The target is the chromosome 5 C1orf74 homolog from Percomorphaceae, possibly a single domain of it.

Target sequence: MTSTQELFVSAARRFLCACRKSLSVSQSVALAAQVTAVDLGLKPALLYDSNAACTGQLHEYIRSLQSIQLLSESLLTLDLNGNSLIVNVDTVKSNFRHIVQGNSVAVVNICHILEKPIILSPKRKELQSVVEELIRLLGAPEAGEPLYVGDKCEQWNLCTVFGLLLGYPVTYWFDQTESFENCLSMTPLEVISASVTWRPGSTDHRCCLYSFSVPAVLHEETQPTVGQWKLHLQERFDQQHLLQDLSISQSIVTLPSVCL

Starting minibinder sequence: MSGVTVESLYGHFGGVQVEYDEEKNTLTIKATGDVVDLKSIKTVEDLEKAMEEVKKNYRGPMVRVRFTFPDDGSRYLVHIEPTSLVIEKVKS

Folding the sequences together gives this model.
């Protein structure tokens, strides 16, 4: 009998070869755990970073697993400025509607000229416009094909947009047309992580679903939003049995350089 | 060891996209497997050439790395995407 793990490893070997190399078994299993979490709606999307495989290859990987009903039809391959993501359309659309309607995300301005990071209004026209456009694009009738955002994203704050797509309750904004530096150097950051265990075969795989930061000086302002994210994640986790041992942890780091 | 060095990094979007080996002074680009020898980078022009080579084949999530030139302490932020390469001197 072919295990779930063997099916994922076989698909990765078939479709995700880049630079004349396939993913290792370990890499294939790590990817499979992330894809499973997205398919279950525990995170709205993942950013593909296993190798240099293109969006088309990732699409074929996902479609092959959908064809054997190992993954749901909710998964879509998205290309954003040359970055490949696997998104759960239903989860992203639901999250984005909550962003439009309320305070489900805190956006933090980290421009390098600031003395300290500050929270931006959640009702900014820029944020609402991007969120509404992504909802529209994800509603297109071209299901079953990759979604290429194309040149539309040239005007977007991609730092913010990636955080939104990954389901982070706190995302960052800064004006990259002026500088790629930010004000987070030597700024205490509370790093919040969520991990689960996936048991697809003979060995357990520990999978980090979320890892995002919050400037410690903004803890009180962001706590309600982070708290709602914790409750939602716990609720989704409790509705499935493929992933086990949810652990949410936090630590504080202070670093001379923060890369977004 | 000589050449440019890497400042410590924290990756916000799913992980840091490079691996820095301090002993060998090498930078590995995770998505491509490219290895950059930092010992040979003595000037900003050397850095530009090395990063152009990385960018040429790069496909994957955005890469941001901060480099320090030990001779004069100057620092540079490098930002790599499939569509662009930016090298920006960090104001001290």
């Amino acid at each position: 009998m072919t295990s779930t793990q063997e099916l994922f490893v076989s698909a990765a070997r078939r479709f995700l070869c880049a630079c004349r190399k396939s993913l290792s078994v370990s890499q294939s299993v790590a990817l499979a755990a992330q894809v499973t979490a997205v398919d279950l709606g525990l995170k709205p999307a993942l950013l593909y970073d296993s190798n240099a495989a293109c969006t088309g290859q990732l699409h074929e990987y996902i479609r092959s697993l959908q064809s054997i009903q190992l993954l749901s039809e909710s998964l879509l391959t998205l290309d954003l400025n040359g970055n490949s993501l696997i998104v759960n359309v239903d989860t992203v659309k639901s999250n984005f509607r909550h962003i439009v309607q309320g305070n489900s995300v805190a956006v933090v301005n980290i421009c390098h000229i600031l003395e300290k990071p500050i929270i931006l209004s959640p009702k900014r026209k820029e944020l609402q416009s991007v969120v509404e456009e992504l909802i529209r694009l994800l509603g297109a009738p071209e299901a079953g094909e990759p979604l290429y955002v194309g040149d539309k994203c040239e005007q977007w704050n991609l730092c913010t947009v990636f955080g939104l797509l990954l389901g982070y309750p706190v995302t960052y904004w800064f004006d990259q047309t002026e500088s790629f530096e930010n004000c987070l150097s030597m700024t205490p950051l509370e790093v919040i992580s969520a991990s689960v265990t996936w048991r697809p075969g003979s060995t357990d795989h520990r999978c980090c679903l979320y890892s995002f930061s919050v400037p410690a000086v903004l803890h009180e302002e962001t706590q309600p939003t982070v708290g709602q994210w914790k409750l939602h994640l716990q609720e989704r986790f409790d509705q499935q049995h493929l992933l086990q041992d949810l652990s949410i942890s936090q630590s504080i780091v202070t670093l001379p350089s923060v890369c977004l | 060891m000589s050449g440019v060095t890497v400042e410590s990094l924290y990756g916000h979007f799913g992980g840091v996209q490079v691996e820095y080996d301090e002993e060998k002074n090498t930078l590995t680009i995770k998505a491509t497997g490219d290895v950059v020898d930092l010992k040979s980078i003595k000037t900003v022009e050397d850095l530009e050439k090395a990063m152009e080579e990385v960018k040429k084949n790069y496909r994957g999530p955005m890469v941001r790395v901060r480099f320090t030139f030990p001779d004069d302490g100057s620092r540079y932020l490098v930002h790599i995407e499939p569509t662009s390469l930016v090298i920006e001197k960090v104001k001290s």

All structures and effects described here are computed predictions, and real binding may differ.

## Variant 1: Val86 to Leu

Changing the binder's Val86 to Leu is predicted to impair binding relative to the parent, meaning the best design so far. Val86, on strand 7, rests against target Phe180, whereas the Leu variant cannot be placed reliably on the target. Both side chains are hydrophobic, so the trouble may be shape: leucine reaches farther and lacks the beta branching that suits a strand. Val86 stays.

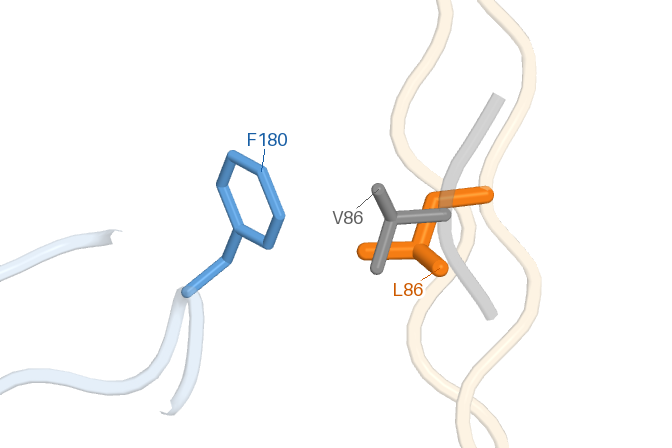
Binder Val86 to Leu, with the old side chain in gray, the new one in orange and target Phe180 in blue. Dashes in these pictures mark polar contacts in a single prediction; the text follows the consensus of the predictions, so the two can differ.

## Variant 2: Tyr10 to Gln

The edit Tyr10 to Gln is predicted to diminish binding and is dropped. On binder strand 1, Tyr10 lies against target Val191, Ser213 and Leu255 and pairs its backbone with target Cys259. With Gln, the arrangement of the complex becomes uncertain. A flexible polar amide probably covers this largely nonpolar patch less well than a ring.

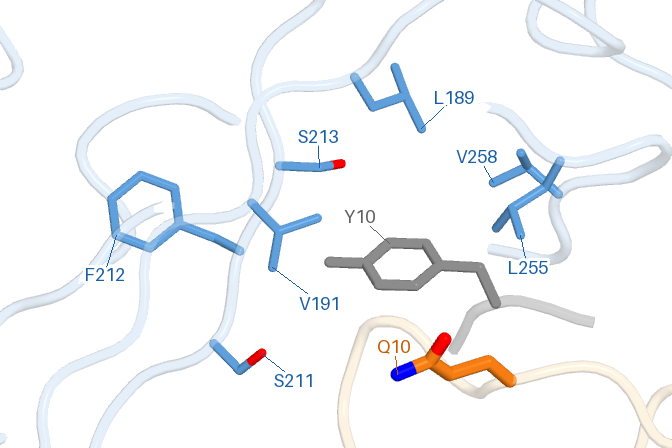
Binder Tyr10 to Gln, near target residues including Val191, Ser213 and Leu255.

## Variant 3: Leu77 to Tyr

On binder strand 6, Leu77 to Tyr is predicted to impair binding. Leucine sits against target Phe180 and Glu181, and the variant has no dependable docked structure to compare. The larger, stiffer ring may crowd this target loop. The parent keeps Leu77.

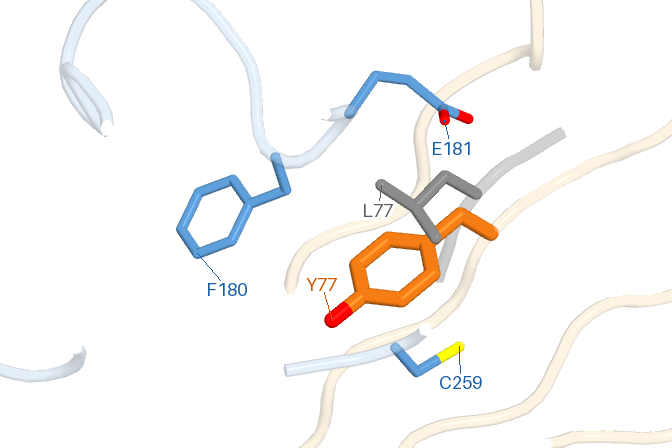
Binder Leu77 to Tyr, beside target Phe180, Glu181 and Cys259.

## Variant 4: Tyr10 to Met and Glu88 to Thr

Together, Tyr10 to Met and Glu88 to Thr are predicted to diminish binding, so neither is kept. Met removes the binder's ring beside target Val191. Thr shortens a strand 7 side chain that hydrogen-bonds to target Ser179 and the backbone of target Phe180. Either loss could matter, but the variant's placement is unresolved and the effects cannot be separated.

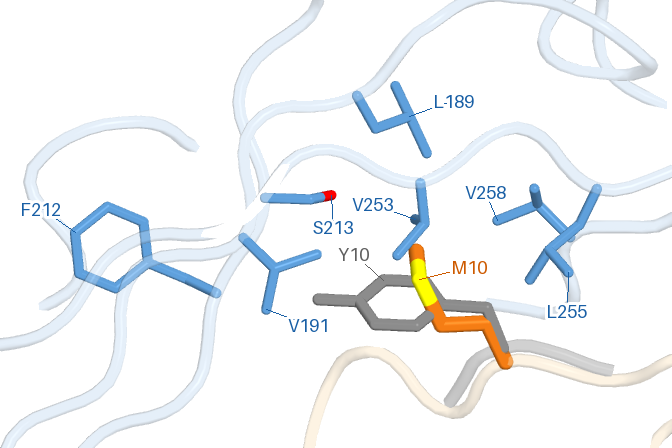
Binder Tyr10 to Met, among target residues including Leu189, Val191, Ser213 and Leu255.

## Variant 5: Ser8 to His

Ser8 to His is predicted to leave binding about the same. In its binder loop, serine only grazes target Leu255, Pro256 and Ser257, and histidine merely brushes Ser257. With so little contact, there seems little to gain or lose. The parent is unchanged.

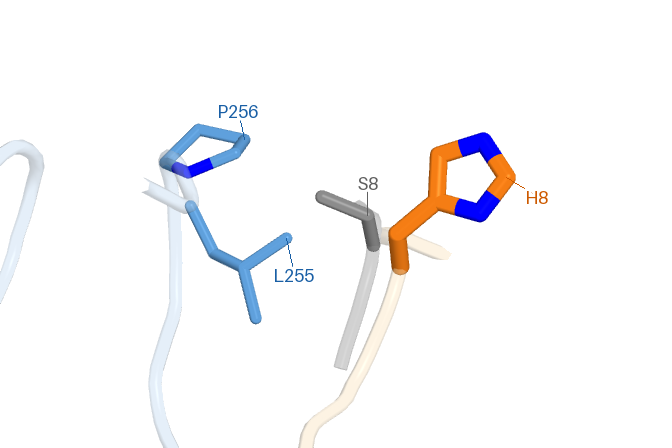
Binder Ser8 to His, next to target Leu255 and Pro256.

## Variant 6: Val86 to Tyr

The change of Val86 to Tyr is predicted to impair binding. A ring could in principle stack on target Phe180, which the binder's valine touches, but no clear binding mode emerges. Since Leu also fares worse, the position probably has room only for a compact side chain. Valine is retained.

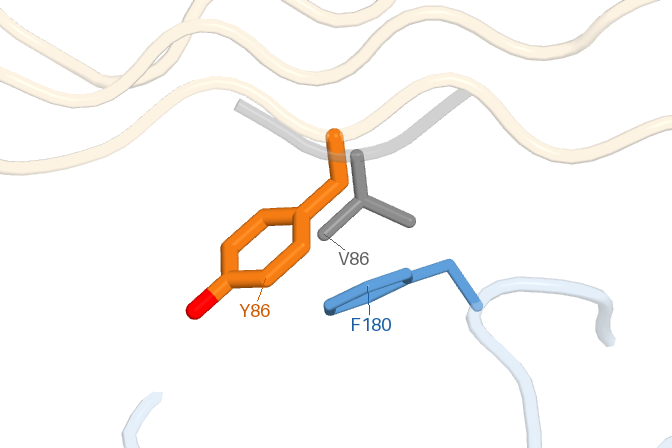
Binder Val86 to Tyr, shown with target Phe180.

## Variant 7: Gln17 to Glu

In a binder loop, Gln17 to Glu is predicted to diminish binding. Glutamine makes only glancing contact with target Asp49, and where the variant sits is unclear. The edit preserves size but adds a negative charge, so repulsion from Asp49 is a plausible cause. Gln17 remains.

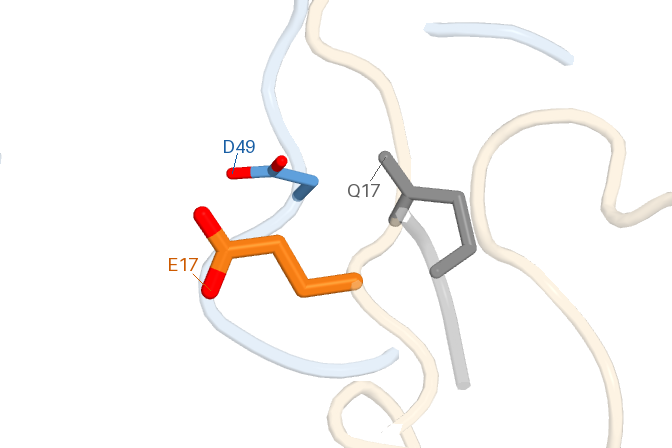
Binder Gln17 to Glu, near target Asp49.

## Variant 8: Ala31 to Tyr and Glu81 to Tyr

Combining Ala31 to Tyr with Glu81 to Tyr is predicted to impair binding. In the parent, loop residue Ala31 forms a backbone hydrogen bond with target Ala52, while Glu81 on strand 6 hydrogen-bonds to target Asn81. The variant yields no trustworthy complex. Added bulk at either site, or loss of the bond to Asn81, might be responsible. Both edits are discarded.

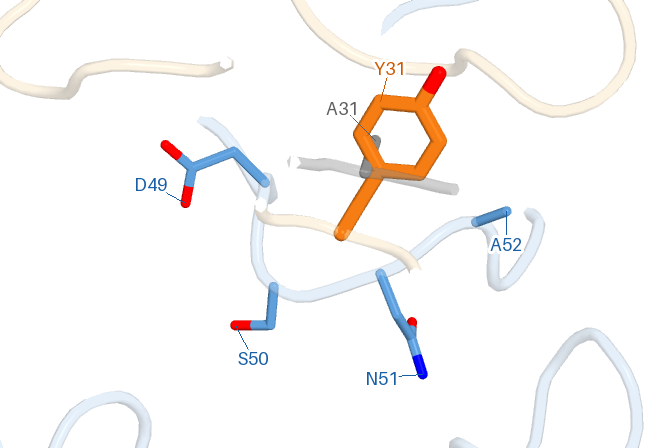
Binder Ala31 to Tyr, alongside target Asp49, Ser50, Asn51 and Ala52.

## Variant 9: Arg59 to Ile and Val65 to Trp

The pair Arg59 to Ile and Val65 to Trp is predicted to diminish binding and is not carried forward. Binder loop residue Arg59 forms a salt bridge with target Asp79, which isoleucine cannot make. Val65, on strand 5, hardly reaches target Cys259, and tryptophan there might disturb the binder's own packing. Without a reliable placement of the variant, both explanations stay open.

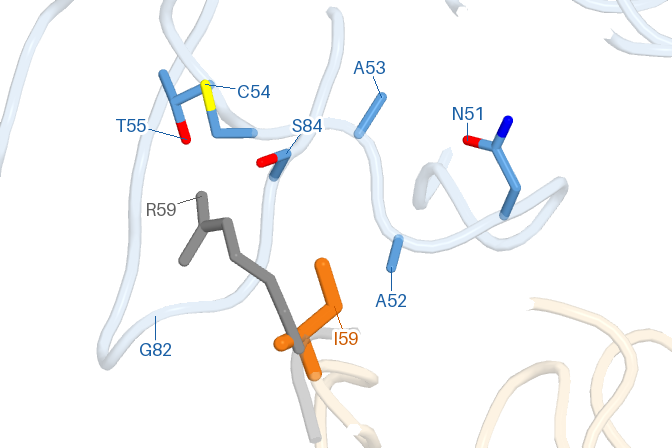
Binder Arg59 to Ile, with the variant laid onto the parent's pose, near target residues including Ala52, Cys54 and Thr55.

## Variant 10: Ser84 to Lys

Ser84 to Lys is predicted to improve binding, and this variant becomes the parent. Serine, on binder strand 7, has no lasting contact with the target, and the longer lysine only skims target Phe180. So faint a contact does not explain the gain.

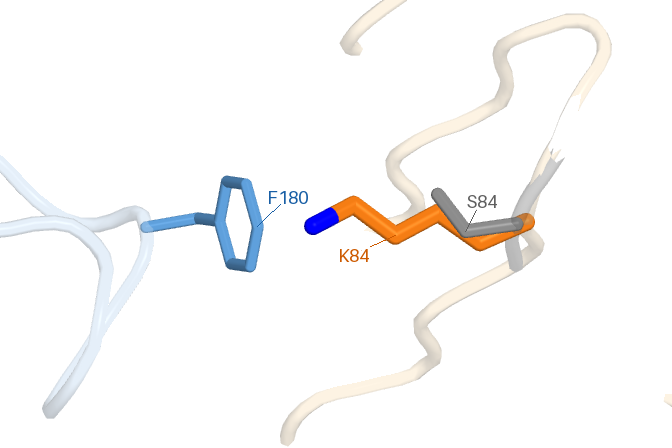
Binder Ser84 to Lys, close to target Phe180.

## Variant 11: Glu88 to Tyr

On the new parent, Glu88 to Tyr is predicted to impair binding. The binder loses the carboxylate that hydrogen-bonds to target Ser179 and the backbone of target Phe180, and its position becomes uncertain. Tyrosine presumably cannot reproduce that geometry, a reading that also fits the earlier variant containing Thr88. Glu88 is kept.

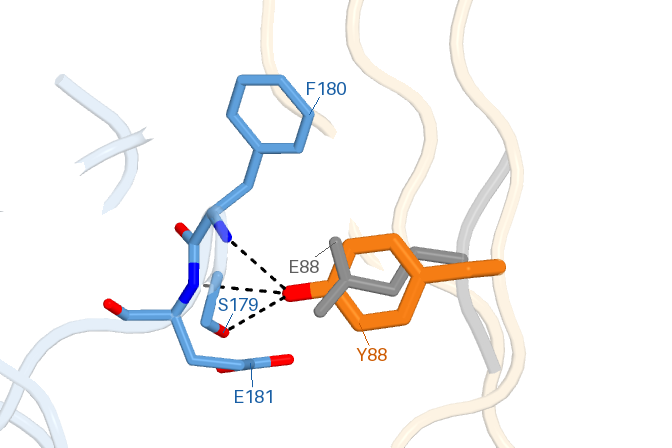
Binder Glu88 to Tyr, beside target Ser179, Phe180 and Glu181.

## Variant 12: Ser8 to Lys and Tyr10 to Phe

Applied jointly, Ser8 to Lys and Tyr10 to Phe are predicted to have little effect on binding. In the current parent, Ser8 touches target Pro256, while Lys8 leans on target Leu255 instead. Phe10 preserves the contacts with target Val191 and Ser213 and the backbone bond to target Cys259, though both binder positions lose backbone bonds to target Ser257. The ring at position 10 therefore seems more important than its hydroxyl, unless the edits offset each other. Neither is adopted.

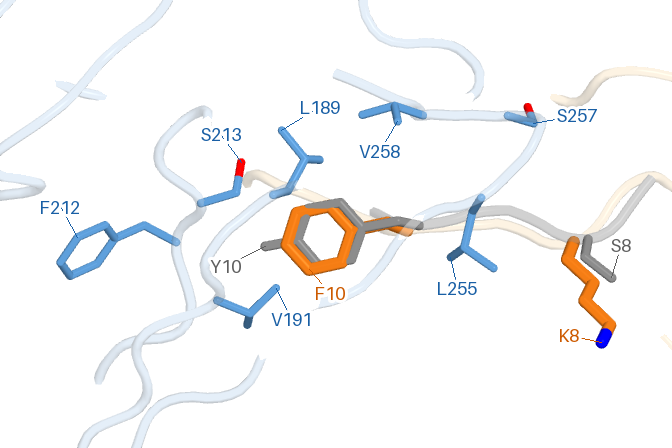
Binder Tyr10 to Phe and Ser8 to Lys, with target residues including Val191, Ser213, Leu255 and Ser257.

## Variant 13: Leu9 to Phe

On binder strand 1, Leu9 to Phe is predicted to boost binding and is carried forward. Both residues lie against target Ser257 and Cys259. Nearby, binder Tyr10 gains contact with target Val253, while binder His12 loses a backbone hydrogen bond to target Tyr168. The flat ring may cover the same surface better or subtly reseat the strand, but the contacts do not settle this.

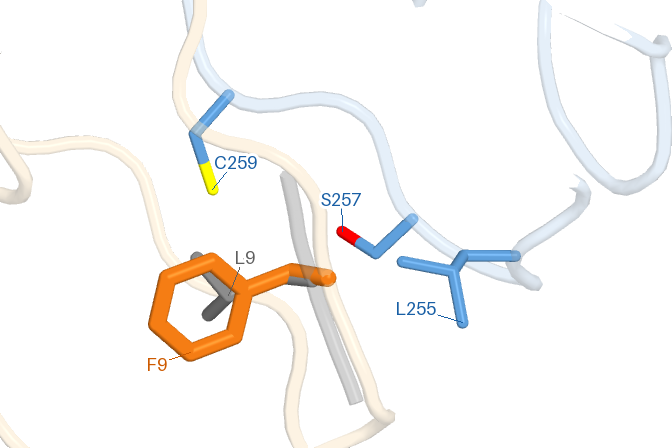
Binder Leu9 to Phe, next to target Leu255, Ser257 and Cys259.

## Variant 14: Arg64 to Gln

Arg64 to Gln is predicted to improve binding greatly. In the parent, this strand 5 arginine hydrogen-bonds to the backbone of target Leu260. Glutamine keeps that bond and also nestles against target Cys259 and Leu260.

Elsewhere, binder Met62 gains contact with target Leu158, and binder Thr83 hydrogen-bonds to target Asn81. Binder Arg66 trades packing against target Ser257 for a hydrogen bond to the backbone of target Val258. These scattered changes suggest that the shorter, neutral side chain lets the surfaces settle closer together. The variant becomes the parent.

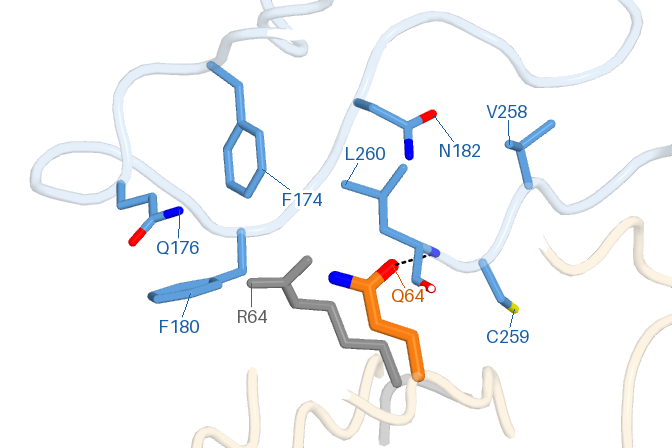
Binder Arg64 to Gln, amid target residues including Phe180, Cys259 and Leu260.

## Variant 15: Val16 to Arg and Ala31 to His

The loop edits Val16 to Arg and Ala31 to His are together predicted to boost binding, and both are kept. Binder position 16 makes no consistent target contact before or after. His31 replaces alanine's backbone bond to target Ala52 with hydrogen bonds to the backbone of target Asp49 and Asn51, and fits against all of these residues. Binder Gln64 also gains a hydrogen bond to the backbone of target Phe180, and binder Pro82 meets target Asn83.

Histidine's compact polar ring may suit this loop's exposed backbone, but no variant separates its effect from that of Arg16. The earlier Tyr31 also came with another edit, so the two rings cannot be ranked directly.

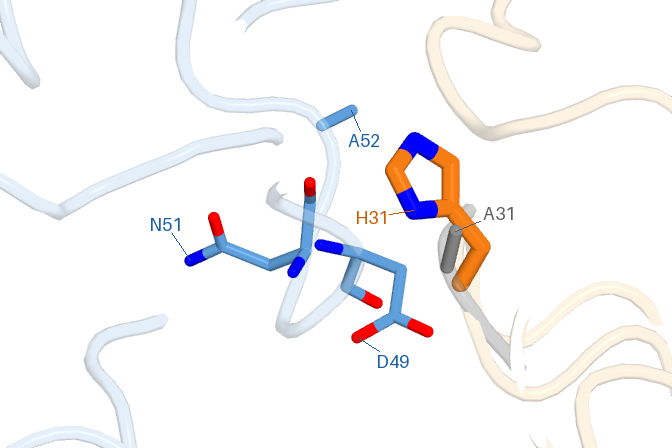
Binder Ala31 to His, alongside target Asp49, Asn51 and Ala52.

## What the target wants

The best design is variant 15, which carries Leu9 to Phe, Val16 to Arg, Ala31 to His, Arg64 to Gln and Ser84 to Lys. Together these edits are predicted to improve binding greatly over the start.

Final minibinder sequence: MSGVTVESFYGHFGGRQVEYDEEKNTLTIKHTGDVVDLKSIKTVEDLEKAMEEVKKNYRGPMVQVRFTFPDDGSRYLVHIEPTKLVIEKVKS

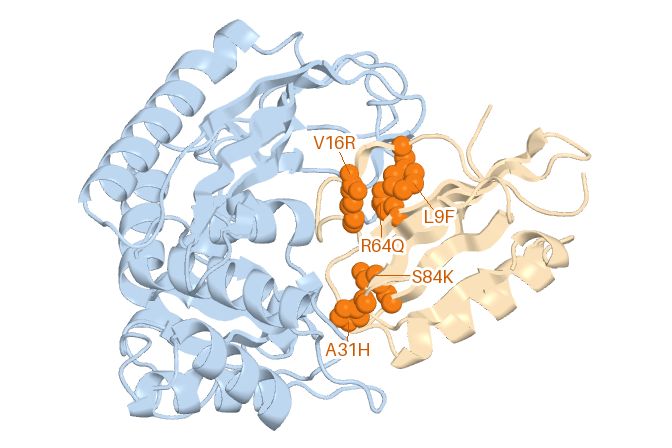
The whole final complex, with the target in pale blue, the binder in pale orange and side chains that differ from the start as orange spheres.

The predictions favor aromatic residues at binder positions 9 and 10, on a strand that pairs with the target backbone at Ser257 and Cys259. Binder His12 lies against target Tyr172 and Phe212, while binder Phe13 and Met62 cover the hydrophobic surface around target Cys159 and Phe162, although no variant tests these positions. Beside target Leu260, binder position 64 strongly favors neutral Gln over the longer, charged Arg.

Around target Phe180, the favored binder residues are Leu77, a compact Val86 and a hydrogen-bonding Glu88, with Lys84 helping for unclear reasons. Near target Asp49, the predictions favor neutral Gln17 on the binder, along with His31 when accompanied by Arg16. They disfavor extra bulk at binder positions 77 and 86, loss of the ring at 10, loss of the carboxylate at 88 and a negative charge at 17.